Target, an HTH LytTR-type domain-containing protein from Paenibacillus: MDQIIVLRREGKKIHDEAEWLDVDEVNFCTRERIGREYKVVIHTDKGEYIYSNSNDAFFALMGQRNGMIMTDKGMLGNIYKMESVDYEDGKVYFNEEENEYITISTPKKNIVKEYIAKLLKK

Starting nanobody: EVQLVESGGGLVQPGGSLTLSCAASGFTSKIAFMAWYRQAPGKKRELVAGIDIRGGTYYMDSVKGRFTISRDNAKNSVYLQMNSLRAEDTAVYYCAASVKLVPDNAYWGQGTLVTVSS

Co-folded model of the target and the binder:
């Protein structure tokens, strides 16, 4: 699977028109309450998108892809987009400004470190 | 043009120490990850130690406690302090650098030979 259907988001505005997003452009995903539902927010260098289908389907599908790892509840990181990890504070950063990040839960810290170490050995 | 220049390799006796250095130039972005890999004759290249821009380190098990990786972000340089050297540490050591933590497109140096022999 190389592309997913998404809606572009600018601030609080969610556009009505569906777009195809290349999965390789995904930096990380978070989960936010939008209206009455929790929605997956997809973060890329081009901006933010909302996944158009169920959250469970999204995480199941993305979990099959090499380099995608769940770091915390509702947070998925593309390991090939990570720039640094703060294991003490439990954060993964995706940009130089360190203002785009996801958290790592305590049980996941060793899992994330070992996954990175496994890929560094290839 | 990106260049990585290693130095500090040589012949050393078992139990000895050696410091490898690598200076990176030509990068237009911050270097998220710097590392040392090694390759012995007839073996695959393997990670020895890596360090991210925040100082987080990764070591292979056989060198943990003996080798220390460090970096100077202002100089874009990485160092490997190798202590208690063993014959099995004999290899060509390569510097690697990347703008992402997991290097899909790492840059590599030419390598420096470390020989541990009586």
């Amino acid at each position: 699977m190389d592309q997913i259907i998404v809606l572009r988001r600018e601030g609080k505005k969610i556009h009505d028109e569906a777009e195809w997003l290349d999965v390789d452009e995904v930096n990380f995903c978070t989960r936010e309450r939008i209206g009455r539902e929790y929605k997956v927010v997809i973060h890329t260098d081009k901006g933010e998108y909302i996944y158009s289908n169920s959250n469970d389907a999204f995480f199941a599908l993305m979990g099959q892809r090499n380099g995608m790892i769940m770091t915390d509840k509702g947070m998925l990181g593309n390991i090939y987009k990570m720039e640094s990890v703060d294991y003490e504070d439990g954060k993964v950063y995706f940009n130089e400004e360190e203002n785009e990040y996801i958290t790592i839960s305590t049980p996941k810290k060793n899992i994330v470190k070992e996954y990175i170490a496994k890929l560094l050995k290839k | 043009e990106v260049q990585l220049v290693e130095s500090g390799g040589g012949l050393v006796q078992p139990g000895g120490s050696l410091t490898l250095s690598c200076a990176a130039s030509g990068f237009t972005s911050k270097i998220a990850f710097m590392a040392w890999y090694r390759q012995a004759p007839g073996k695959k290249r393997e990670l020895v130690a890596g360090i991210d821009i925040r100082g987080g380190t990764y070591y292979m098990d056989s060198v943990k406690g003996r080798f220390t990786i460090s970096r100077d972000n202002a100089k874009n340089s990485v160092y490997l302090q190798m202590n208690s050297l063993r014959a099995e540490d004999t290899a060509v050591y390569y510097c690697a650098a990347s703008v992402k933590l997991v290097p899909d497109n790492a840059y590599w140096g030419q390598g420096t030979l470390v020989t541990v022999s009586s």

The site combines a largely hydrophobic helical surface (target I79, Y80, I116, A117, L119 and L120, bordered by lysines) with acidic strands and loops (target E83, D86, E96 and E98). Numbering is sequential along each chain, and all mutations are in the binder. The structures and binding effects described here are computed, not measured.

The first mutant combines K100Y and V102W in CDR3. K100 touches target K81 and forms a salt bridge with E83, while V102 sits against target I79, Y80, I116 and L119. Computed binding goes down, so the start remains the working design. No reliable pose emerges, and either the lost charge or the added bulk could be responsible.

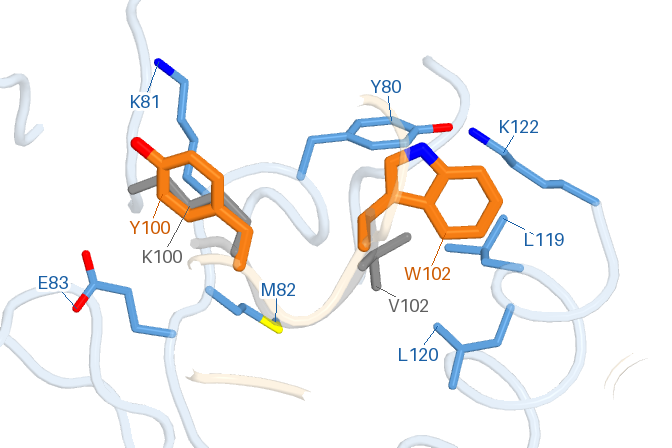
K100Y and V102W near target Y80, K81, E83 and L119, with old side chains gray, new ones orange and target residues blue. Here and below, any dashes link polar atoms that lie close in one sampled model; the discussion ignores those that don't recur across predictions.

D52N changes a CDR2 residue that only grazes target V85, and V102Q changes the valine on the helical surface. Together they are predicted to impair binding severely. The pose is uncertain; a polar amide may suit the valine's hydrophobic surroundings poorly, but D52N could also contribute.

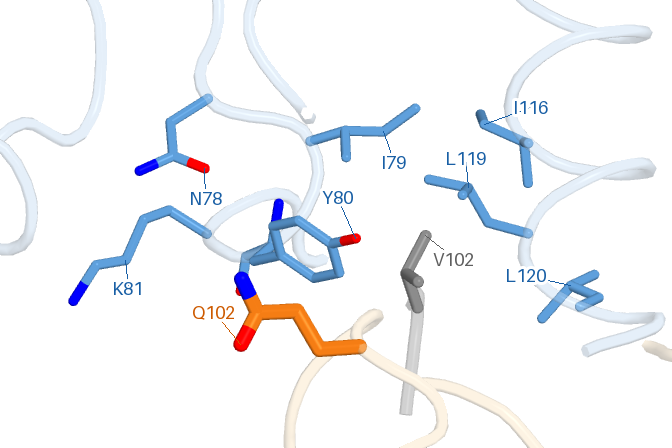
V102Q laid onto the earlier pose, near target I79, Y80, I116 and L119.

P103L and D104E alter CDR3 neighbors that touch target L120 and Y80, respectively. The pair is predicted to improve binding and joins the working design. Both keep their partners, while binder L101 gains contact with target S84 and binder Y58 loses its hydrogen bond to target Y87. Replacing proline or lengthening the acid may help the loop settle.

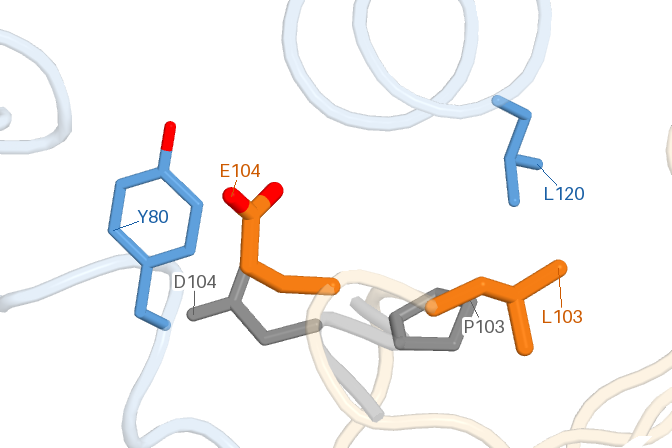
P103L and D104E beside target Y80 and L120.

F33Y and Y58K replace two aromatics: F33 in CDR1 rests on target L120, and Y58 in CDR2 lies across target K113, I116, A117 and L120. Computed binding falls sharply. There is no dependable pose, but a lysine near target K113 and an added hydroxyl near L120 are both plausible costs.

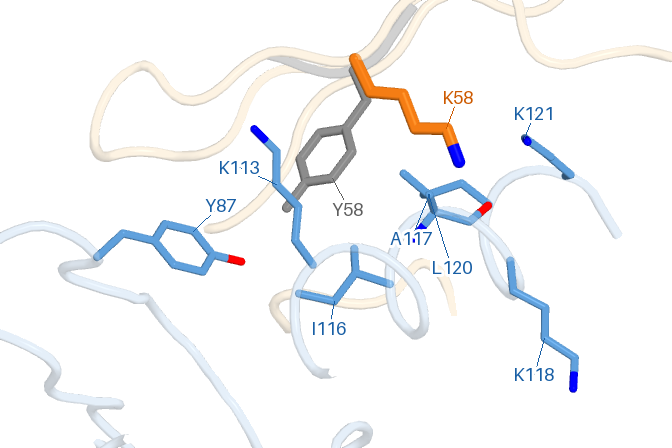
Y58K laid onto the earlier pose, near target K113, I116, A117 and L120.

L101M changes a CDR3 residue that makes a backbone-to-backbone hydrogen bond with target M82 and touches M82, E83, S84 and I116. Computed binding stays about level, and the working design keeps leucine. Methionine preserves those contacts and reaches target V85, while binder R54 gains a hydrogen bond to target S84. These additions apparently bring little net benefit.

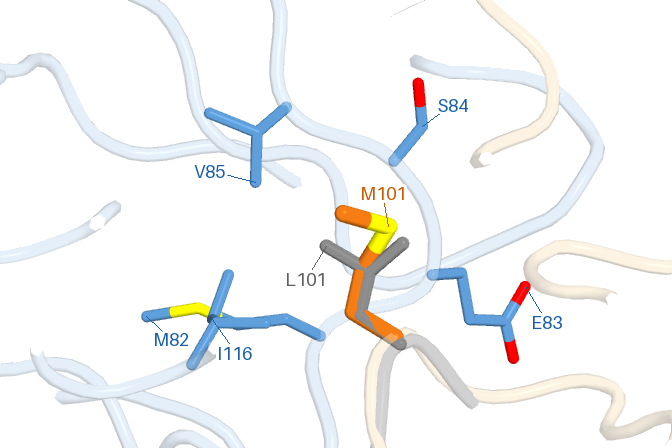
L101M among target M82, E83, S84, V85 and I116.

L103R puts a charge where leucine meets target L120. It is predicted to diminish binding. Arginine finds no lasting partner, binder L101 leaves target S84 and binder E104 leaves target Y80, although binder Y58 regains its bond to target Y87. A nonpolar residue here probably helps seat the surrounding loop.

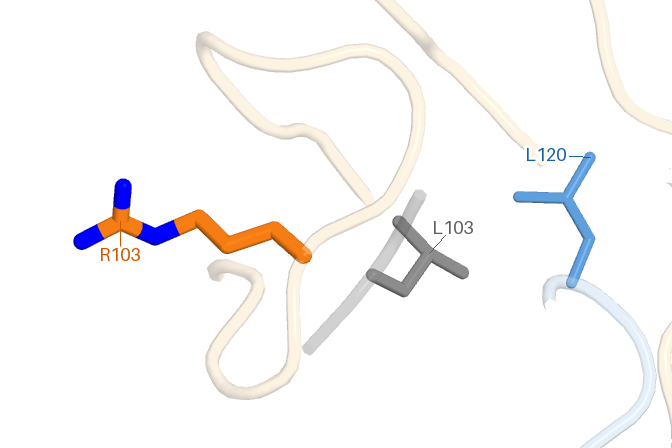
L103R beside target L120.

L101W enlarges the leucine lying against target M82, E83, S84 and I116. Computed binding drops steeply. The mutant cannot be placed with confidence, but since flexible methionine is tolerated, the rigid indole is probably too bulky for this space.

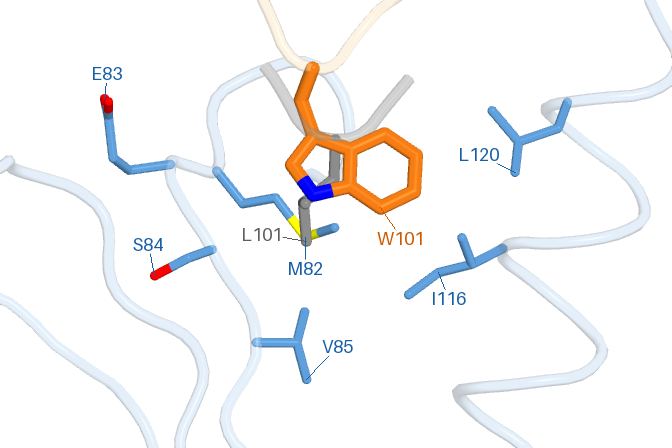
L101W near target M82, E83, S84 and I116.

K100G removes the side chain that meets target K81 and E83, and V102I enlarges the one touching target I79, Y80 and L119. This mutant is predicted to impair binding greatly. Without a trustworthy pose, the lost salt bridge, a floppier loop and crowding at binder position 102 all remain possible causes.

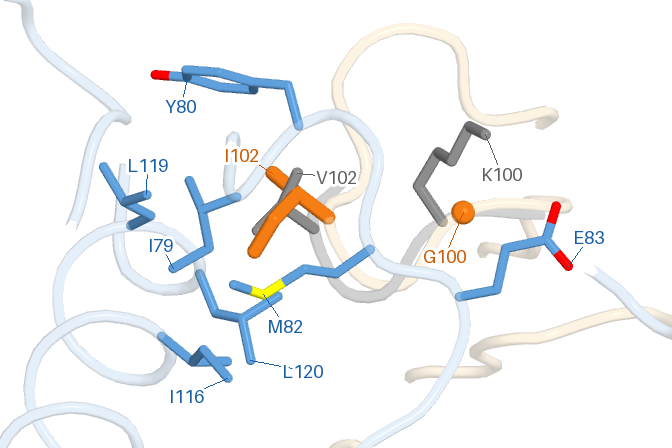
K100G and V102I near target I79, Y80, E83 and L119.

S29H changes a CDR1 serine that brushes target E96, while L101Q replaces the leucine beside target M82 and I116. Computed binding is essentially unchanged, and neither is kept. Histidine hydrogen-bonds to target E96. Glutamine retains the backbone bond to target M82 and trades contact with E83 and S84 for V85. Both mutations may be neutral, or their effects may cancel.

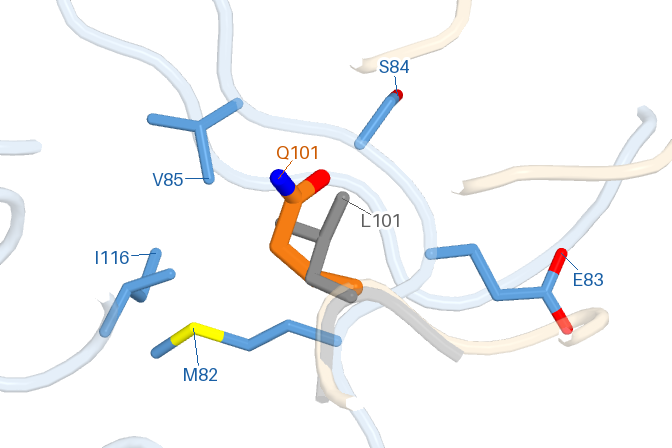
L101Q among target M82, E83, S84, V85 and I116.

K30R alters a CDR1 lysine touching target E96, and G56E adds a side chain at a CDR2 position with no stable contact. Computed binding goes up, and the working design takes both. R30 keeps contact with target E96 and forms a salt bridge with E98. E56 lies against target Y87 and pairs with K113, and binder R54 gains a hydrogen bond to target S84. Better charge matching is the likely reason, though neither mutation can be credited alone.

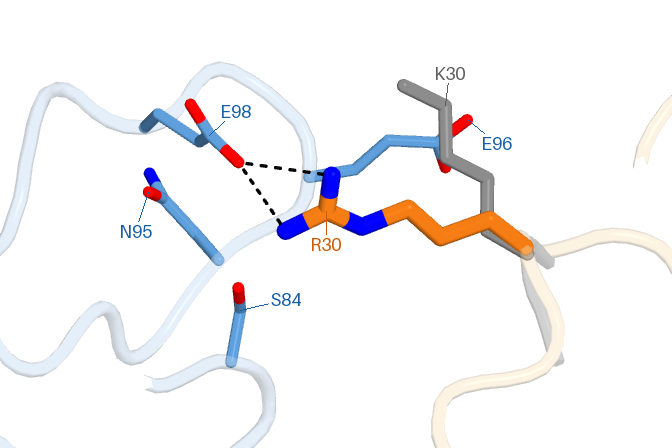
K30R near target S84, N95, E96 and E98.

F33M swaps the ring resting on target L120 for a flexible chain. The mutation is predicted to boost binding and is carried forward. Methionine still touches target L120, and binder framework residue L47 regains contact with target K121. A slimmer hydrophobic side chain may let this helix nestle closer.

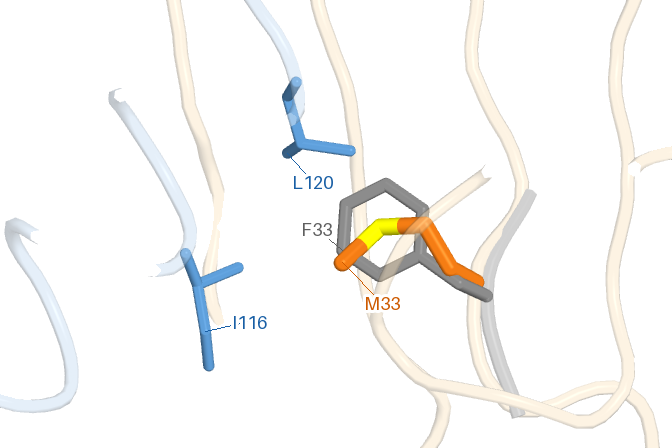
F33M beside target I116 and L120.

S29Y and Y58N replace the serine skimming target E96 and the tyrosine spanning target K113, I116, A117 and L120. Computed binding goes down by a wide margin. The binder shifts, neither new residue holds a contact, and binder E56 no longer lies against target K113. Loss of the ring at position 58 is a likely cause, although S29Y may share in it.

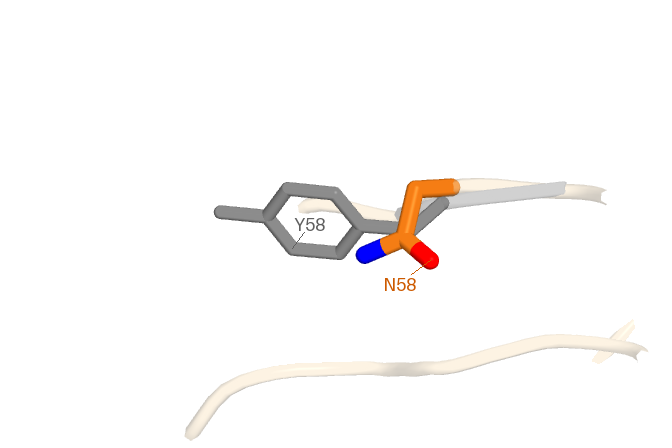
Y58N, with the old binder laid onto the new pose and no target residue close enough to draw.

R30N replaces the arginine that reaches target E96 and E98, and V102W replaces the valine now touching target Y80 and L119. The combination is predicted to diminish binding strongly. N30 touches target E96 and makes a backbone hydrogen bond to it, but the E98 salt bridge disappears. Binder R54 trades its bond to target S84 for contact with Y93. Tryptophan keeps valine's partners, so the contacts do not reveal any cost it carries.

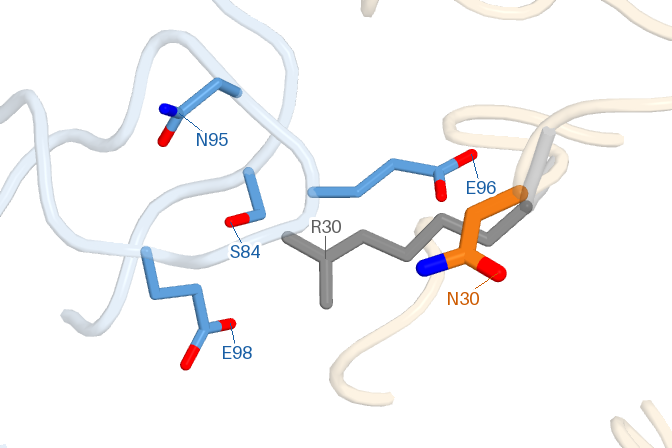
R30N near target S84, N95, E96 and E98.

K100Y, now alone, replaces the lysine touching target K81 and paired with E83. Computed binding hardly moves, and lysine stays. Tyrosine lies against target Y80, K81 and E83, which may compensate for the salt bridge. This points to V102W as the liability in the first mutant, although the background differs.

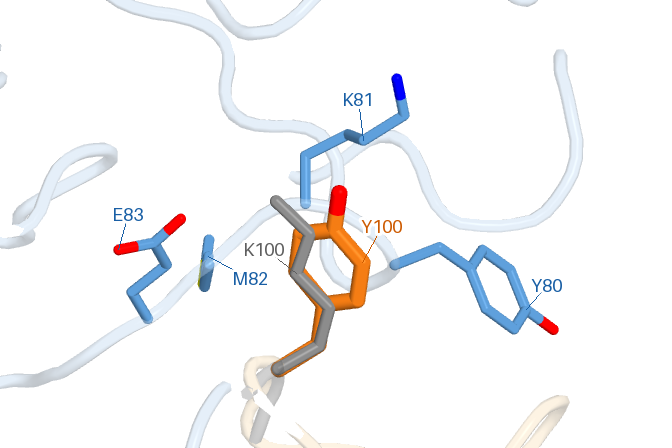
K100Y beside target Y80, K81, M82 and E83.

R30I substitutes a branched hydrocarbon for the arginine touching target E96 and paired with E98. It is predicted to impair binding. Like asparagine, isoleucine touches target E96 and makes a backbone hydrogen bond to it but loses E98, and binder R54 again loses its bond to target S84. A long, positive side chain seems to suit this acidic loop.

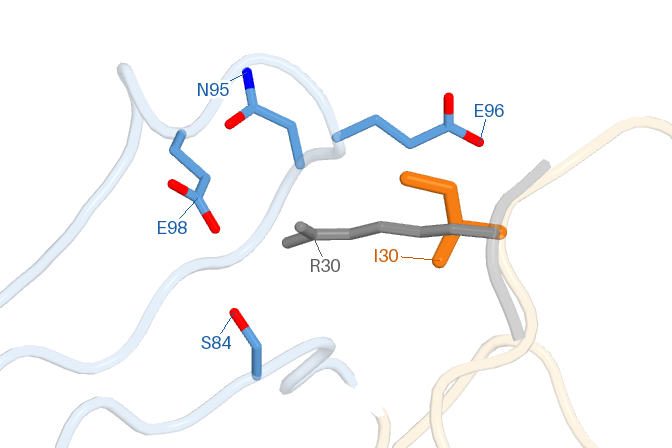
R30I near target S84, N95, E96 and E98.

Y58L and V102F change the tyrosine across target K113, I116, A117 and L120 and the valine against target Y80 and L119. Computed binding declines heavily. L58 reaches only target A117, binder E56 stops lying against target K113, and F102 gains no new partner. Reduced coverage of the helix is a plausible cause, possibly compounded by bulk at position 102.

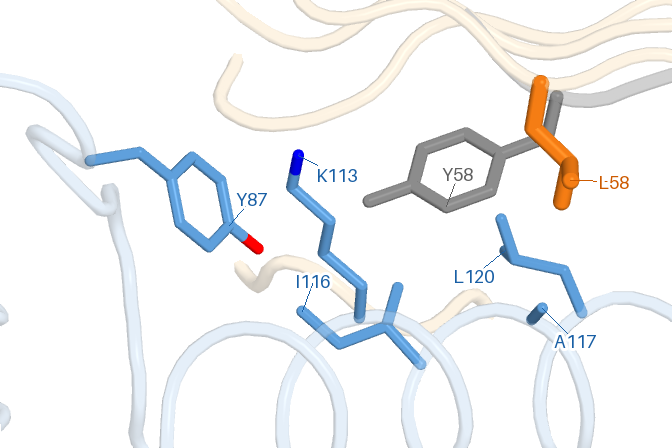
Y58L near target Y87, K113, I116, A117 and L120.

The best design carries K30R, F33M, G56E, P103L and D104E, which together are predicted to improve binding greatly over the start.

Final nanobody: EVQLVESGGGLVQPGGSLTLSCAASGFTSRIAMMAWYRQAPGKKRELVAGIDIRGETYYMDSVKGRFTISRDNAKNSVYLQMNSLRAEDTAVYYCAASVKLVLENAYWGQGTLVTVSS

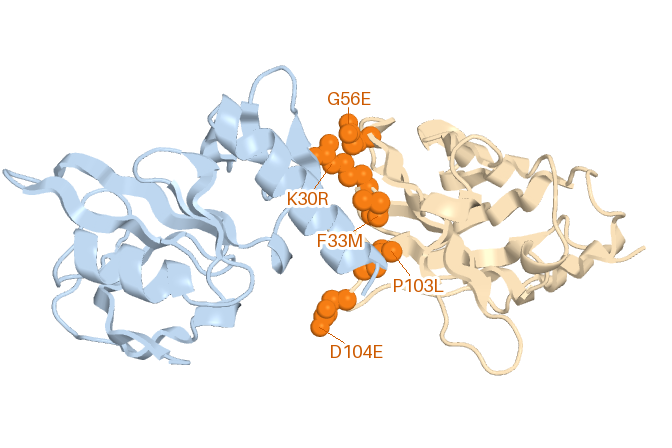
The final complex, with the target pale blue, the binder pale orange and side chains that differ from the start as orange spheres.

The predictions favor a binder that covers the target's hydrophobic helices and matches the surrounding charges. Binder M33, L47, Y58 and L103 gather around target L120, whose backbone accepts a hydrogen bond from binder Y37. Binder R30 and R54 supply long, positive side chains for the acidic patch at target D86, E96 and E98, while binder E56 pairs with target K113. In CDR3, position 101 bonds to the backbone of target M82 and accommodates leucine or methionine, position 100 accepts lysine or tyrosine, and V102 and E104 meet target Y80.

The predictions disfavor tryptophan at binder position 101, arginine at 103 and loss of the positive charge at 30. They also favor keeping the aromatic Y58 and compact V102: every mutant that changes either has lower computed binding, though each also carries a second mutation.